# Interface substitutions in a minibinder against a DALR anticodon-binding domain-containing protein

Target, from a Treponema endosymbiont of Eucomonympha sp.: KESLSFNGNTGPYLQYMGARISSVLRKAGGSAGGECAAERAAVLTHDAEWTLLKLLGGFPAAVEKAARDFDPSAVAGLLYDTAKAFAVFYRECPILNADGAELRTARLALAECTRTALRNGMSLILVPFLETM

Starting minibinder, 83 residues: MSEDLEEVVEKAAEILEKGKDGDPADTLIALMKLKKEYTERLEERGDEELAEKIREVVREALDQVIDVMFGPFKDLLKLIRSR

In silico complex, binder last:
Amino acid sequence: KESLSFNGNTGPYLQYMGARISSVLRKAGGSAGGECAAERAAVLTHDAEWTLLKLLGGFPAAVEKAARDFDPSAVAGLLYDTAKAFAVFYRECPILNADGAELRTARLALAECTRTALRNGMSLILVPFLETM
Amino acid sequence: MSEDLEEVVEKAAEILEKGKDGDPADTLIALMKLKKEYTERLEERGDEELAEKIREVVREALDQVIDVMFGPFKDLLKLIRSR
Repeated sequence: KESLSFNGNTGPYLQYMGARISSVLRKAGGSAGGECAAERAAVLTHDAEWTLLKLLGGFPAAVEKAARDFDPSAVAGLLYDTAKAFAVFYRECPILNADGAELRTARLALAECTRTALRNGMSLILVPFLETM
Repeated sequence: MSEDLEEVVEKAAEILEKGKDGDPADTLIALMKLKKEYTERLEERGDEELAEKIREVVREALDQVIDVMFGPFKDLLKLIRSR
């Protein structure tokens, strides 16, 4: 019935971005160094990196609100915003070709943290996470 | 402790234990359903004090699950505030 998954359908967009992040992490050799570690964030100074970091930091509160209100709307909105922020980050901040090993490791950790947020958040709104598309 | 509150404590503990090997989102959803089931009945009866006690018990259980799902993100909040 729908001809394109991008026409106002948030679920497929989230699935696409989750698969994209998974692909990047596989090309980097798996999830080594991909934990969400605050100490790695010190080298992340780009505006796109910081926009994504702020959104990721909001996930615990969004889930607490969704549980309190029995309403996943805050989580769904944050997921969408996070996926959009990752797209900008991906385009503006080379991950695999970052300038220097420290920055590359930090950007991989940011990507892994984003994947974790998408996977756990999507489960809460009943949208399956896809490792490939 | 009321009979309803004892039941919620026991059921929340069971949900947490069963959820240790599963998807934490499923555990969270089960806890939210438990909260809704008991609080709706009590609010219909006007027993707001007991309903609030039940919400607190479930909140404590939810916090444990959220910690599993997003624990590293709490440290990001501290870093963001320090900048």

The site was largely helical and nonpolar. Binder helix 2 lay against target Ala67, Phe70 and Leu124. Binder helix 3 ran past target Glu64, across a central patch around Phe59, Pro60 and Val63, and over Leu56 and Cys113 toward Trp50.

All structures, gains, losses and neutral effects described here are computational estimates, not measurements. Each design was compared with its parent, the best design up to that point.

## Helix 2 and the middle of helix 3

The first design combined alanine 25 to valine, lysine 36 to arginine, isoleucine 66 to alanine and arginine 83 to phenylalanine. It ranked worse than the parent. Binder Ile66 had rested against target Pro60, Val63 and Glu64, and binder Arg83 had hydrogen-bonded to the backbone of target Leu44. Losing either interaction could have mattered, but the new complex could not be modelled reliably.

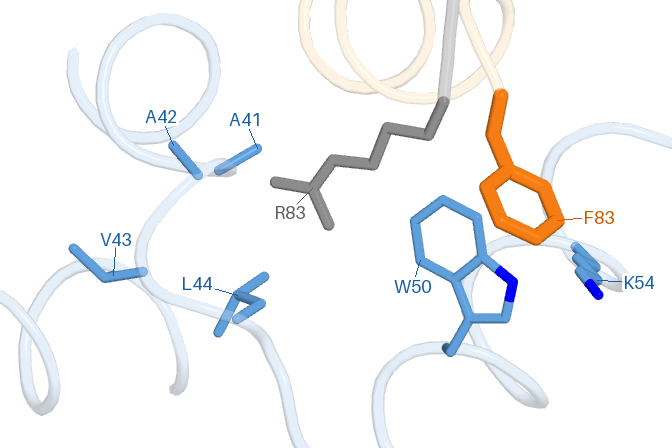
Arginine 83 to phenylalanine near target Leu44 and Trp50, with the old side chain gray, the new one orange and target residues blue. These views use one predicted model apiece and draw its polar contacts as dashes; the text counts only contacts that most of the models share.

Lysine 36 to leucine with isoleucine 66 to arginine was predicted to impair binding. In the parent, Lys36 lay against target Phe70. No dependable structure emerged, although a long, charged arginine may have been a poor match for target Pro60 and Val63.

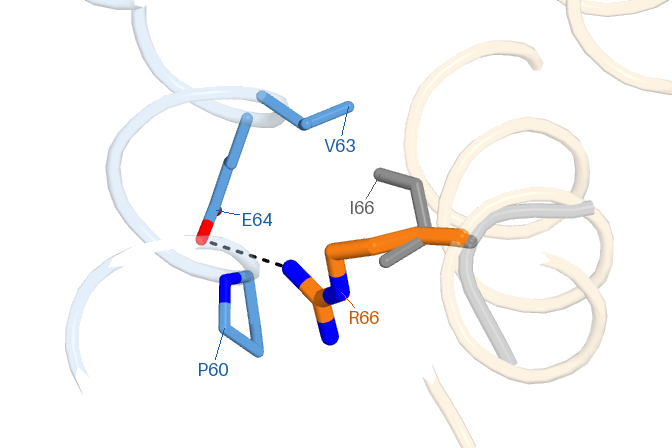
Isoleucine 66 to arginine beside target Pro60, Val63 and Glu64.

A design carrying lysine 35 to glutamine, aspartate 63 to histidine, isoleucine 66 to phenylalanine and phenylalanine 73 to isoleucine scored below the parent. It altered two central nonpolar residues of the binder, including Phe73, which had reached from target Pro60 to Cys113. Its placement was uncertain, and no single substitution could be blamed.

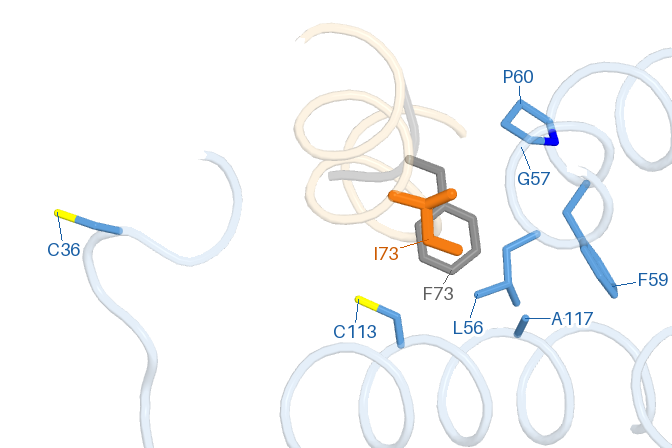
Phenylalanine 73 to isoleucine among target Leu56, Phe59, Pro60 and Cys113.

Lysine 35 to glutamine alone ranked better and was carried forward. Both side chains, on helix 2, only grazed target Ala67 and Arg68, so the contacts did not explain the gain. Removing a positive charge near target Arg68 may have helped.

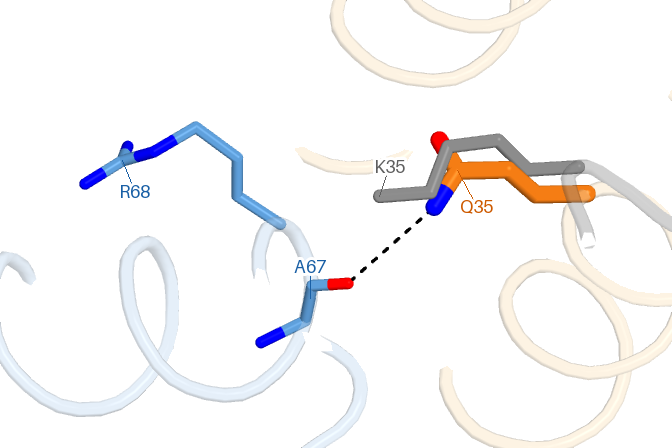
Lysine 35 to glutamine near target Ala67 and Arg68.

Together, lysine 33 to arginine, lysine 36 to arginine, arginine 59 to tyrosine and arginine 83 to glycine ranked about level with the parent and were not kept. Binder Tyr59 gained contact with target Arg68, while binder Gly83 lost target Leu44 and Trp50, and binder Leu28 lost target Leu124. These effects may have cancelled, or each may have been small.

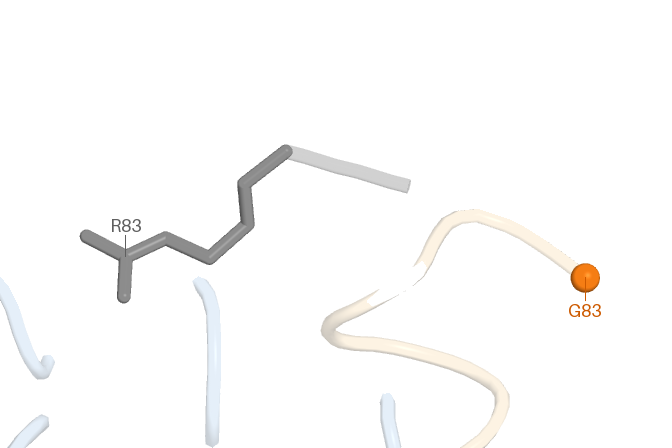
Arginine 83 to glycine, with the old binder overlaid on the new pose and no target residue near enough to draw.

## Helix 3 along the nonpolar surface

Phenylalanine 70 to methionine was predicted to destabilize the complex. The binder's ring had contacted target Phe59, Pro60, Val63 and Asn120. The variant could not be placed with confidence, but the loss suggested that this patch suited a broad, rigid ring better than a flexible chain.

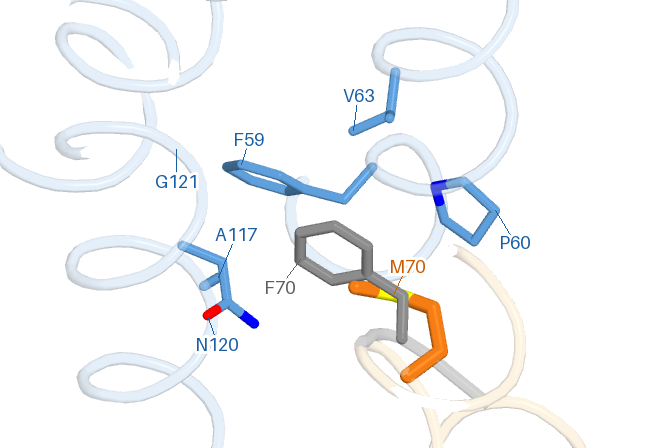
Phenylalanine 70 to methionine among target Phe59, Pro60, Val63 and Asn120.

Phenylalanine 73 to methionine gave a predicted gain and entered the parent. Methionine kept the contacts with target Leu56, Cys113 and Thr116 but gave up Phe59, Pro60 and Ala117. Binder Leu76 now reached target Leu110 and Cys113, and binder Leu77 reached target Leu56, although some other helix 3 contacts disappeared. A slimmer, still nonpolar side chain may have let this stretch settle more favorably.

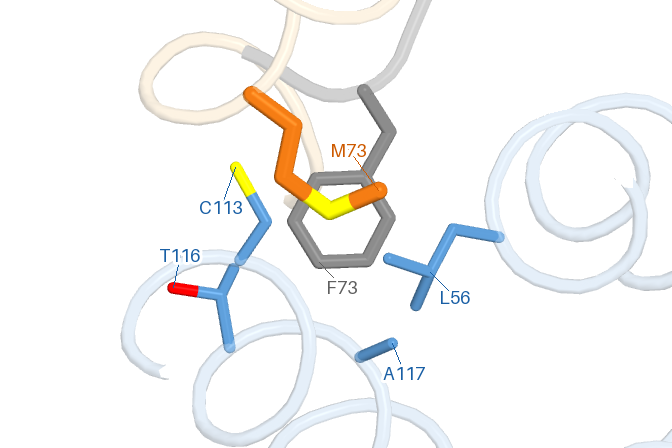
Phenylalanine 73 to methionine near target Leu56, Cys113 and Thr116, with the old binder overlaid on the new pose.

Leucine 79 to phenylalanine left the ranking essentially unchanged, and the parent was retained. Near the end of helix 3, the ring added target Ala42 and Trp50 to an existing contact with Ala41. Binder Leu76 and Leu77 lost target Leu110 and Leu56, respectively, perhaps offsetting the wider coverage.

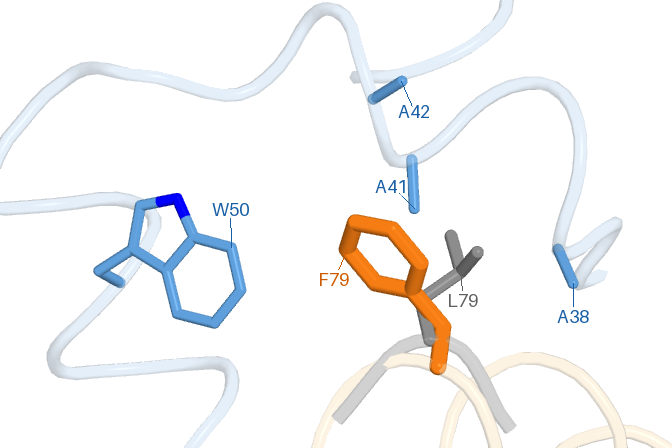
Leucine 79 to phenylalanine beside target Ala38, Ala41, Ala42 and Trp50.

Pairing isoleucine 29 to valine with isoleucine 66 to alanine produced a large predicted loss. Binder Ile29 had only brushed target Leu124, whereas binder Ile66 covered part of the central patch. Shortening Ile66 was therefore the likelier cause, though it was not isolated and no reliable complex was obtained.

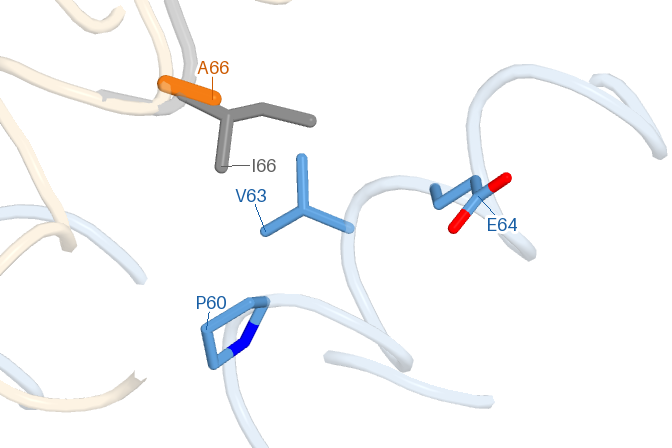
Isoleucine 66 to alanine facing target Pro60, Val63 and Glu64.

Isoleucine 66 to glutamate ranked worse. The new side chain lost target Pro60 and Val63 and put a negative charge beside target Glu64. Binder Leu62, Met69 and Phe70 also lost contacts. Reduced nonpolar packing and charge repulsion probably both contributed.

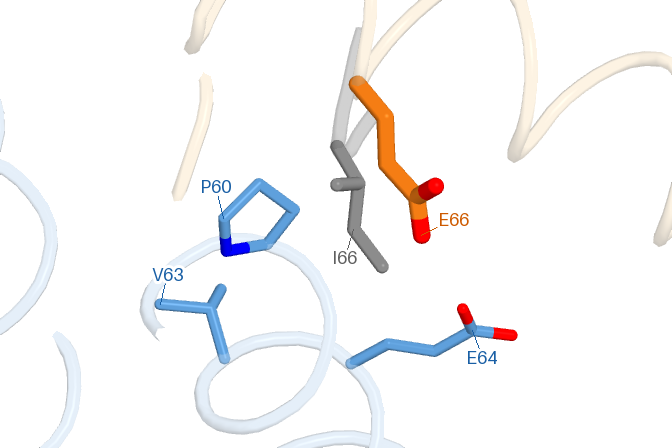
Isoleucine 66 to glutamate next to target Pro60, Val63 and Glu64.

Aspartate 75 to glycine was predicted to improve binding and was adopted. The aspartate had made only glancing contact with target Glu35 and Ala38. Removing it may have eased repulsion from Glu35 or let the helix adjust, since binder Leu79 gained contact with target Leu53.

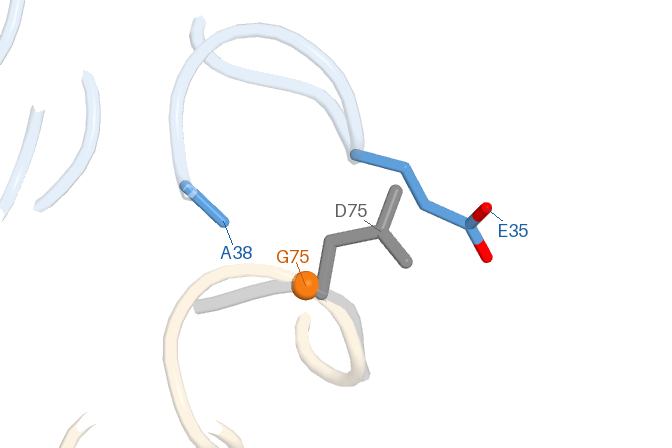
Aspartate 75 to glycine near target Glu35 and Ala38.

Arginine 55 to lysine with leucine 76 to valine scored above the parent, and both were kept. Binder position 55 had no persistent target contact in either form, which pointed tentatively to Val76. This smaller side chain stayed on target Cys113 and exchanged Ala41, Leu53 and Leu110 for Cys36 and Ala109, possibly a more comfortable fit.

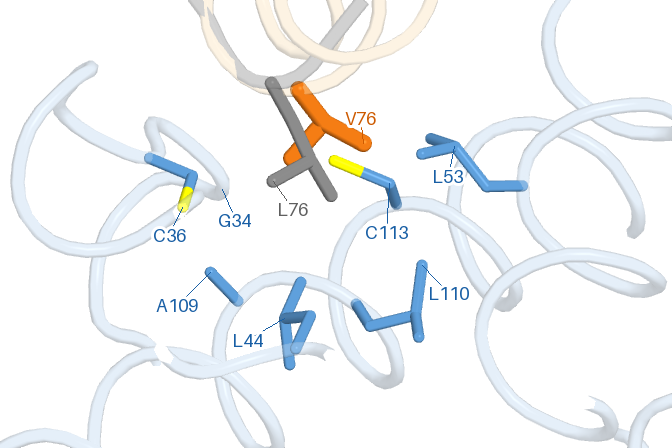
Leucine 76 to valine among target Cys36, Leu53, Ala109, Leu110 and Cys113.

The combination of phenylalanine 70 to tyrosine, methionine 73 to lysine, leucine 77 to lysine and isoleucine 80 to tryptophan ranked far worse. All four original binder residues had met nonpolar surface, with Met73 and Leu77 sharing target Leu56. Burying charge or adding bulk there could have been costly, but there was no trustworthy structure to distinguish these causes.

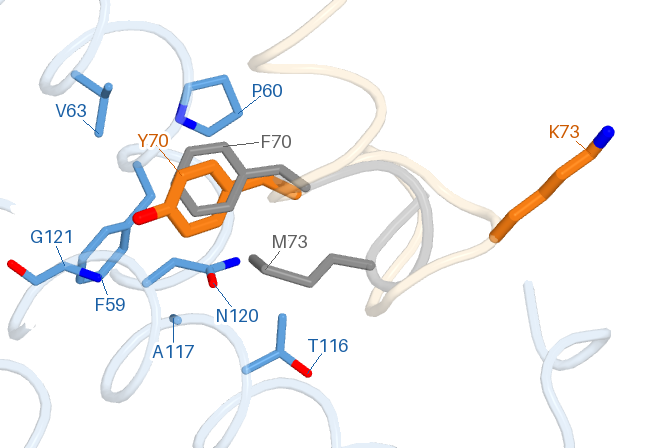
Phenylalanine 70 to tyrosine and methionine 73 to lysine near target Phe59, Val63, Thr116 and Asn120.

## The helix 2 face and the length of helix 3

Alanine 25 to valine, lysine 33 to histidine, isoleucine 80 to valine and arginine 83 to glutamine were jointly predicted to stabilize the complex, and all were carried forward. Binder Val25 added target Asn120 to its contacts with Ser123 and Leu124, and binder His33 settled against target Phe70. Binder Val80 stayed on target Leu53, while Gln83 made no lasting contact. Fuller packing along helix 2 was a plausible explanation, though no substitution was tested separately.

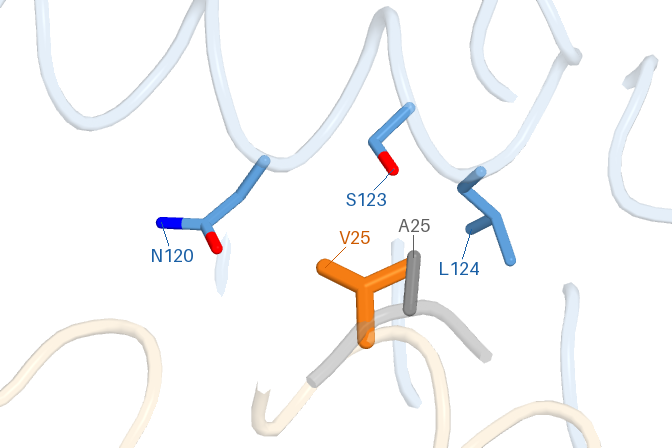
Alanine 25 to valine beside target Asn120, Ser123 and Leu124.

A design with isoleucine 66 to histidine, methionine 73 to glutamine, leucine 77 to isoleucine and lysine 78 to proline scored far below the parent. Its binding arrangement was unresolved. More polar groups at binder positions 66 and 73 may have been ill suited to target Val63 and Leu56, and proline could have distorted helix 3 even from a position outside the interface.

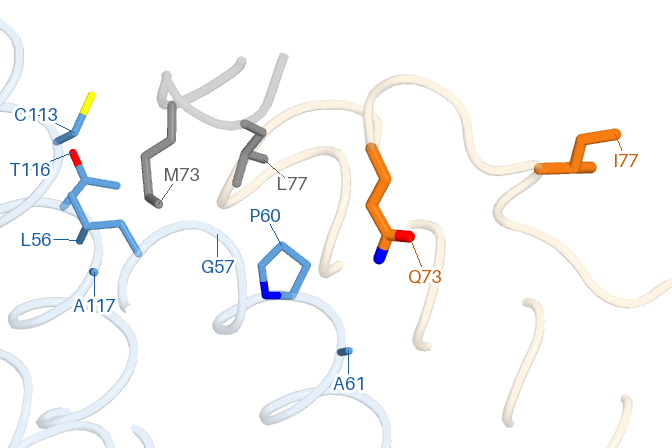
Methionine 73 to glutamine and leucine 77 to isoleucine near target Leu56, Gly57, Pro60 and Cys113, with the variant overlaid on the earlier design's pose.

Methionine 32 to aspartate with lysine 36 to glutamate was predicted to impair binding severely. Binder Asp32 still touched target Phe70 but lost Ala67, and binder Glu36 no longer held Phe70. Binder Leu28 lost target Leu124, and binder Gln35 lost a hydrogen bond it had made in the parent to the backbone of target Arg68. The carboxylates probably could not replace the long aliphatic portions of methionine and lysine.

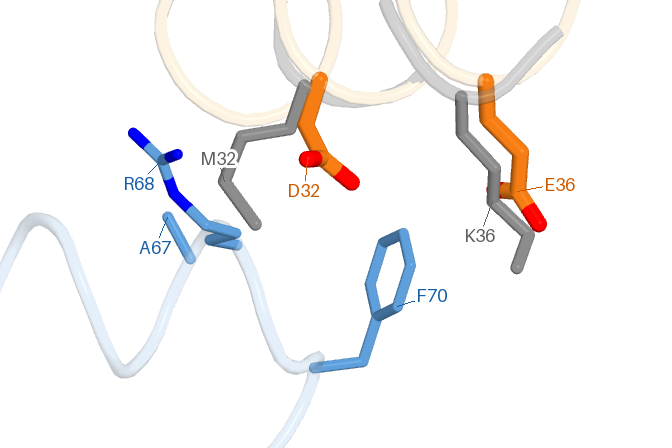
Methionine 32 to aspartate and lysine 36 to glutamate near target Ala67, Arg68 and Phe70, with the old binder overlaid on the new pose.

Combining lysine 11 to arginine, glutamate 60 to aspartate, aspartate 63 to leucine and leucine 79 to phenylalanine yielded a predicted gain, and all four were kept. Binder positions 11 and 60 had no consistent target contact. Binder Leu63 replaced a like-charge pairing with packing against target Glu64, and binder Phe79 covered target Ala38, Ala41, Ala42 and Trp50. Because Phe79 alone had been neutral in an earlier parent, Leu63 was a likely but unproven contributor.

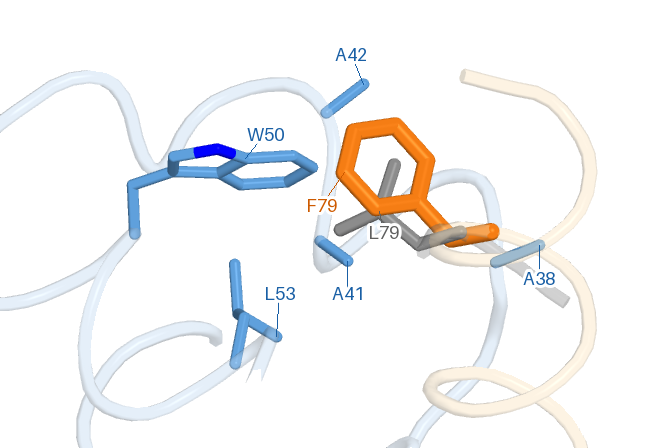
Leucine 79 to phenylalanine among target Ala38, Ala41, Ala42, Trp50 and Leu53.

## The whole interface

That design was the best overall. It ranked far better than the start, and its interface was predicted with confidence.

Final sequence: MSEDLEEVVERAAEILEKGKDGDPVDTLIALMHLQKEYTERLEERGDEELAEKIKEVVRDALLQVIDVMFGPMKGVLKFVRSQ

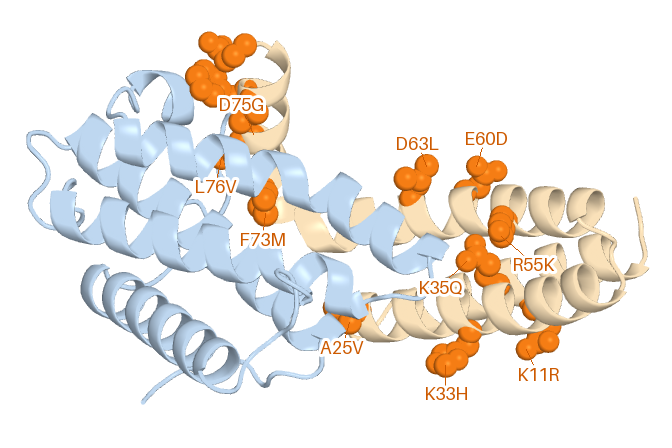
The final complex, with the target pale blue, the binder pale orange and side chains that differ from the start shown as orange spheres.

The predictions favored a nonpolar face on binder helix 3: isoleucine at 66 and phenylalanine at 70 over target Pro60 and Val63, and flexible methionine at 73 against target Leu56 and Cys113. Valines at binder positions 76 and 80 and either leucine or phenylalanine at 79 extended this face toward target Leu53 and Trp50. On helix 2, the favored design placed Val25 and Leu28 against target Leu124, and Met32, His33 and Lys36 around target Phe70. At the margins, uncharged binder residues were preferred to those repeating a nearby target charge: Gln35 near target Arg68, Gly75 near target Glu35 and Leu63 near target Glu64. Support for the valines, His33 and Leu63 came only from combined substitutions.

The predictions disfavored glutamate at binder position 66 and methionine at 70, and every design that replaced Ile66 ranked worse. On the less direct evidence of combined substitutions, they also argued against polar or charged residues at 73, acidic residues at 32 and 36, and proline within helix 3.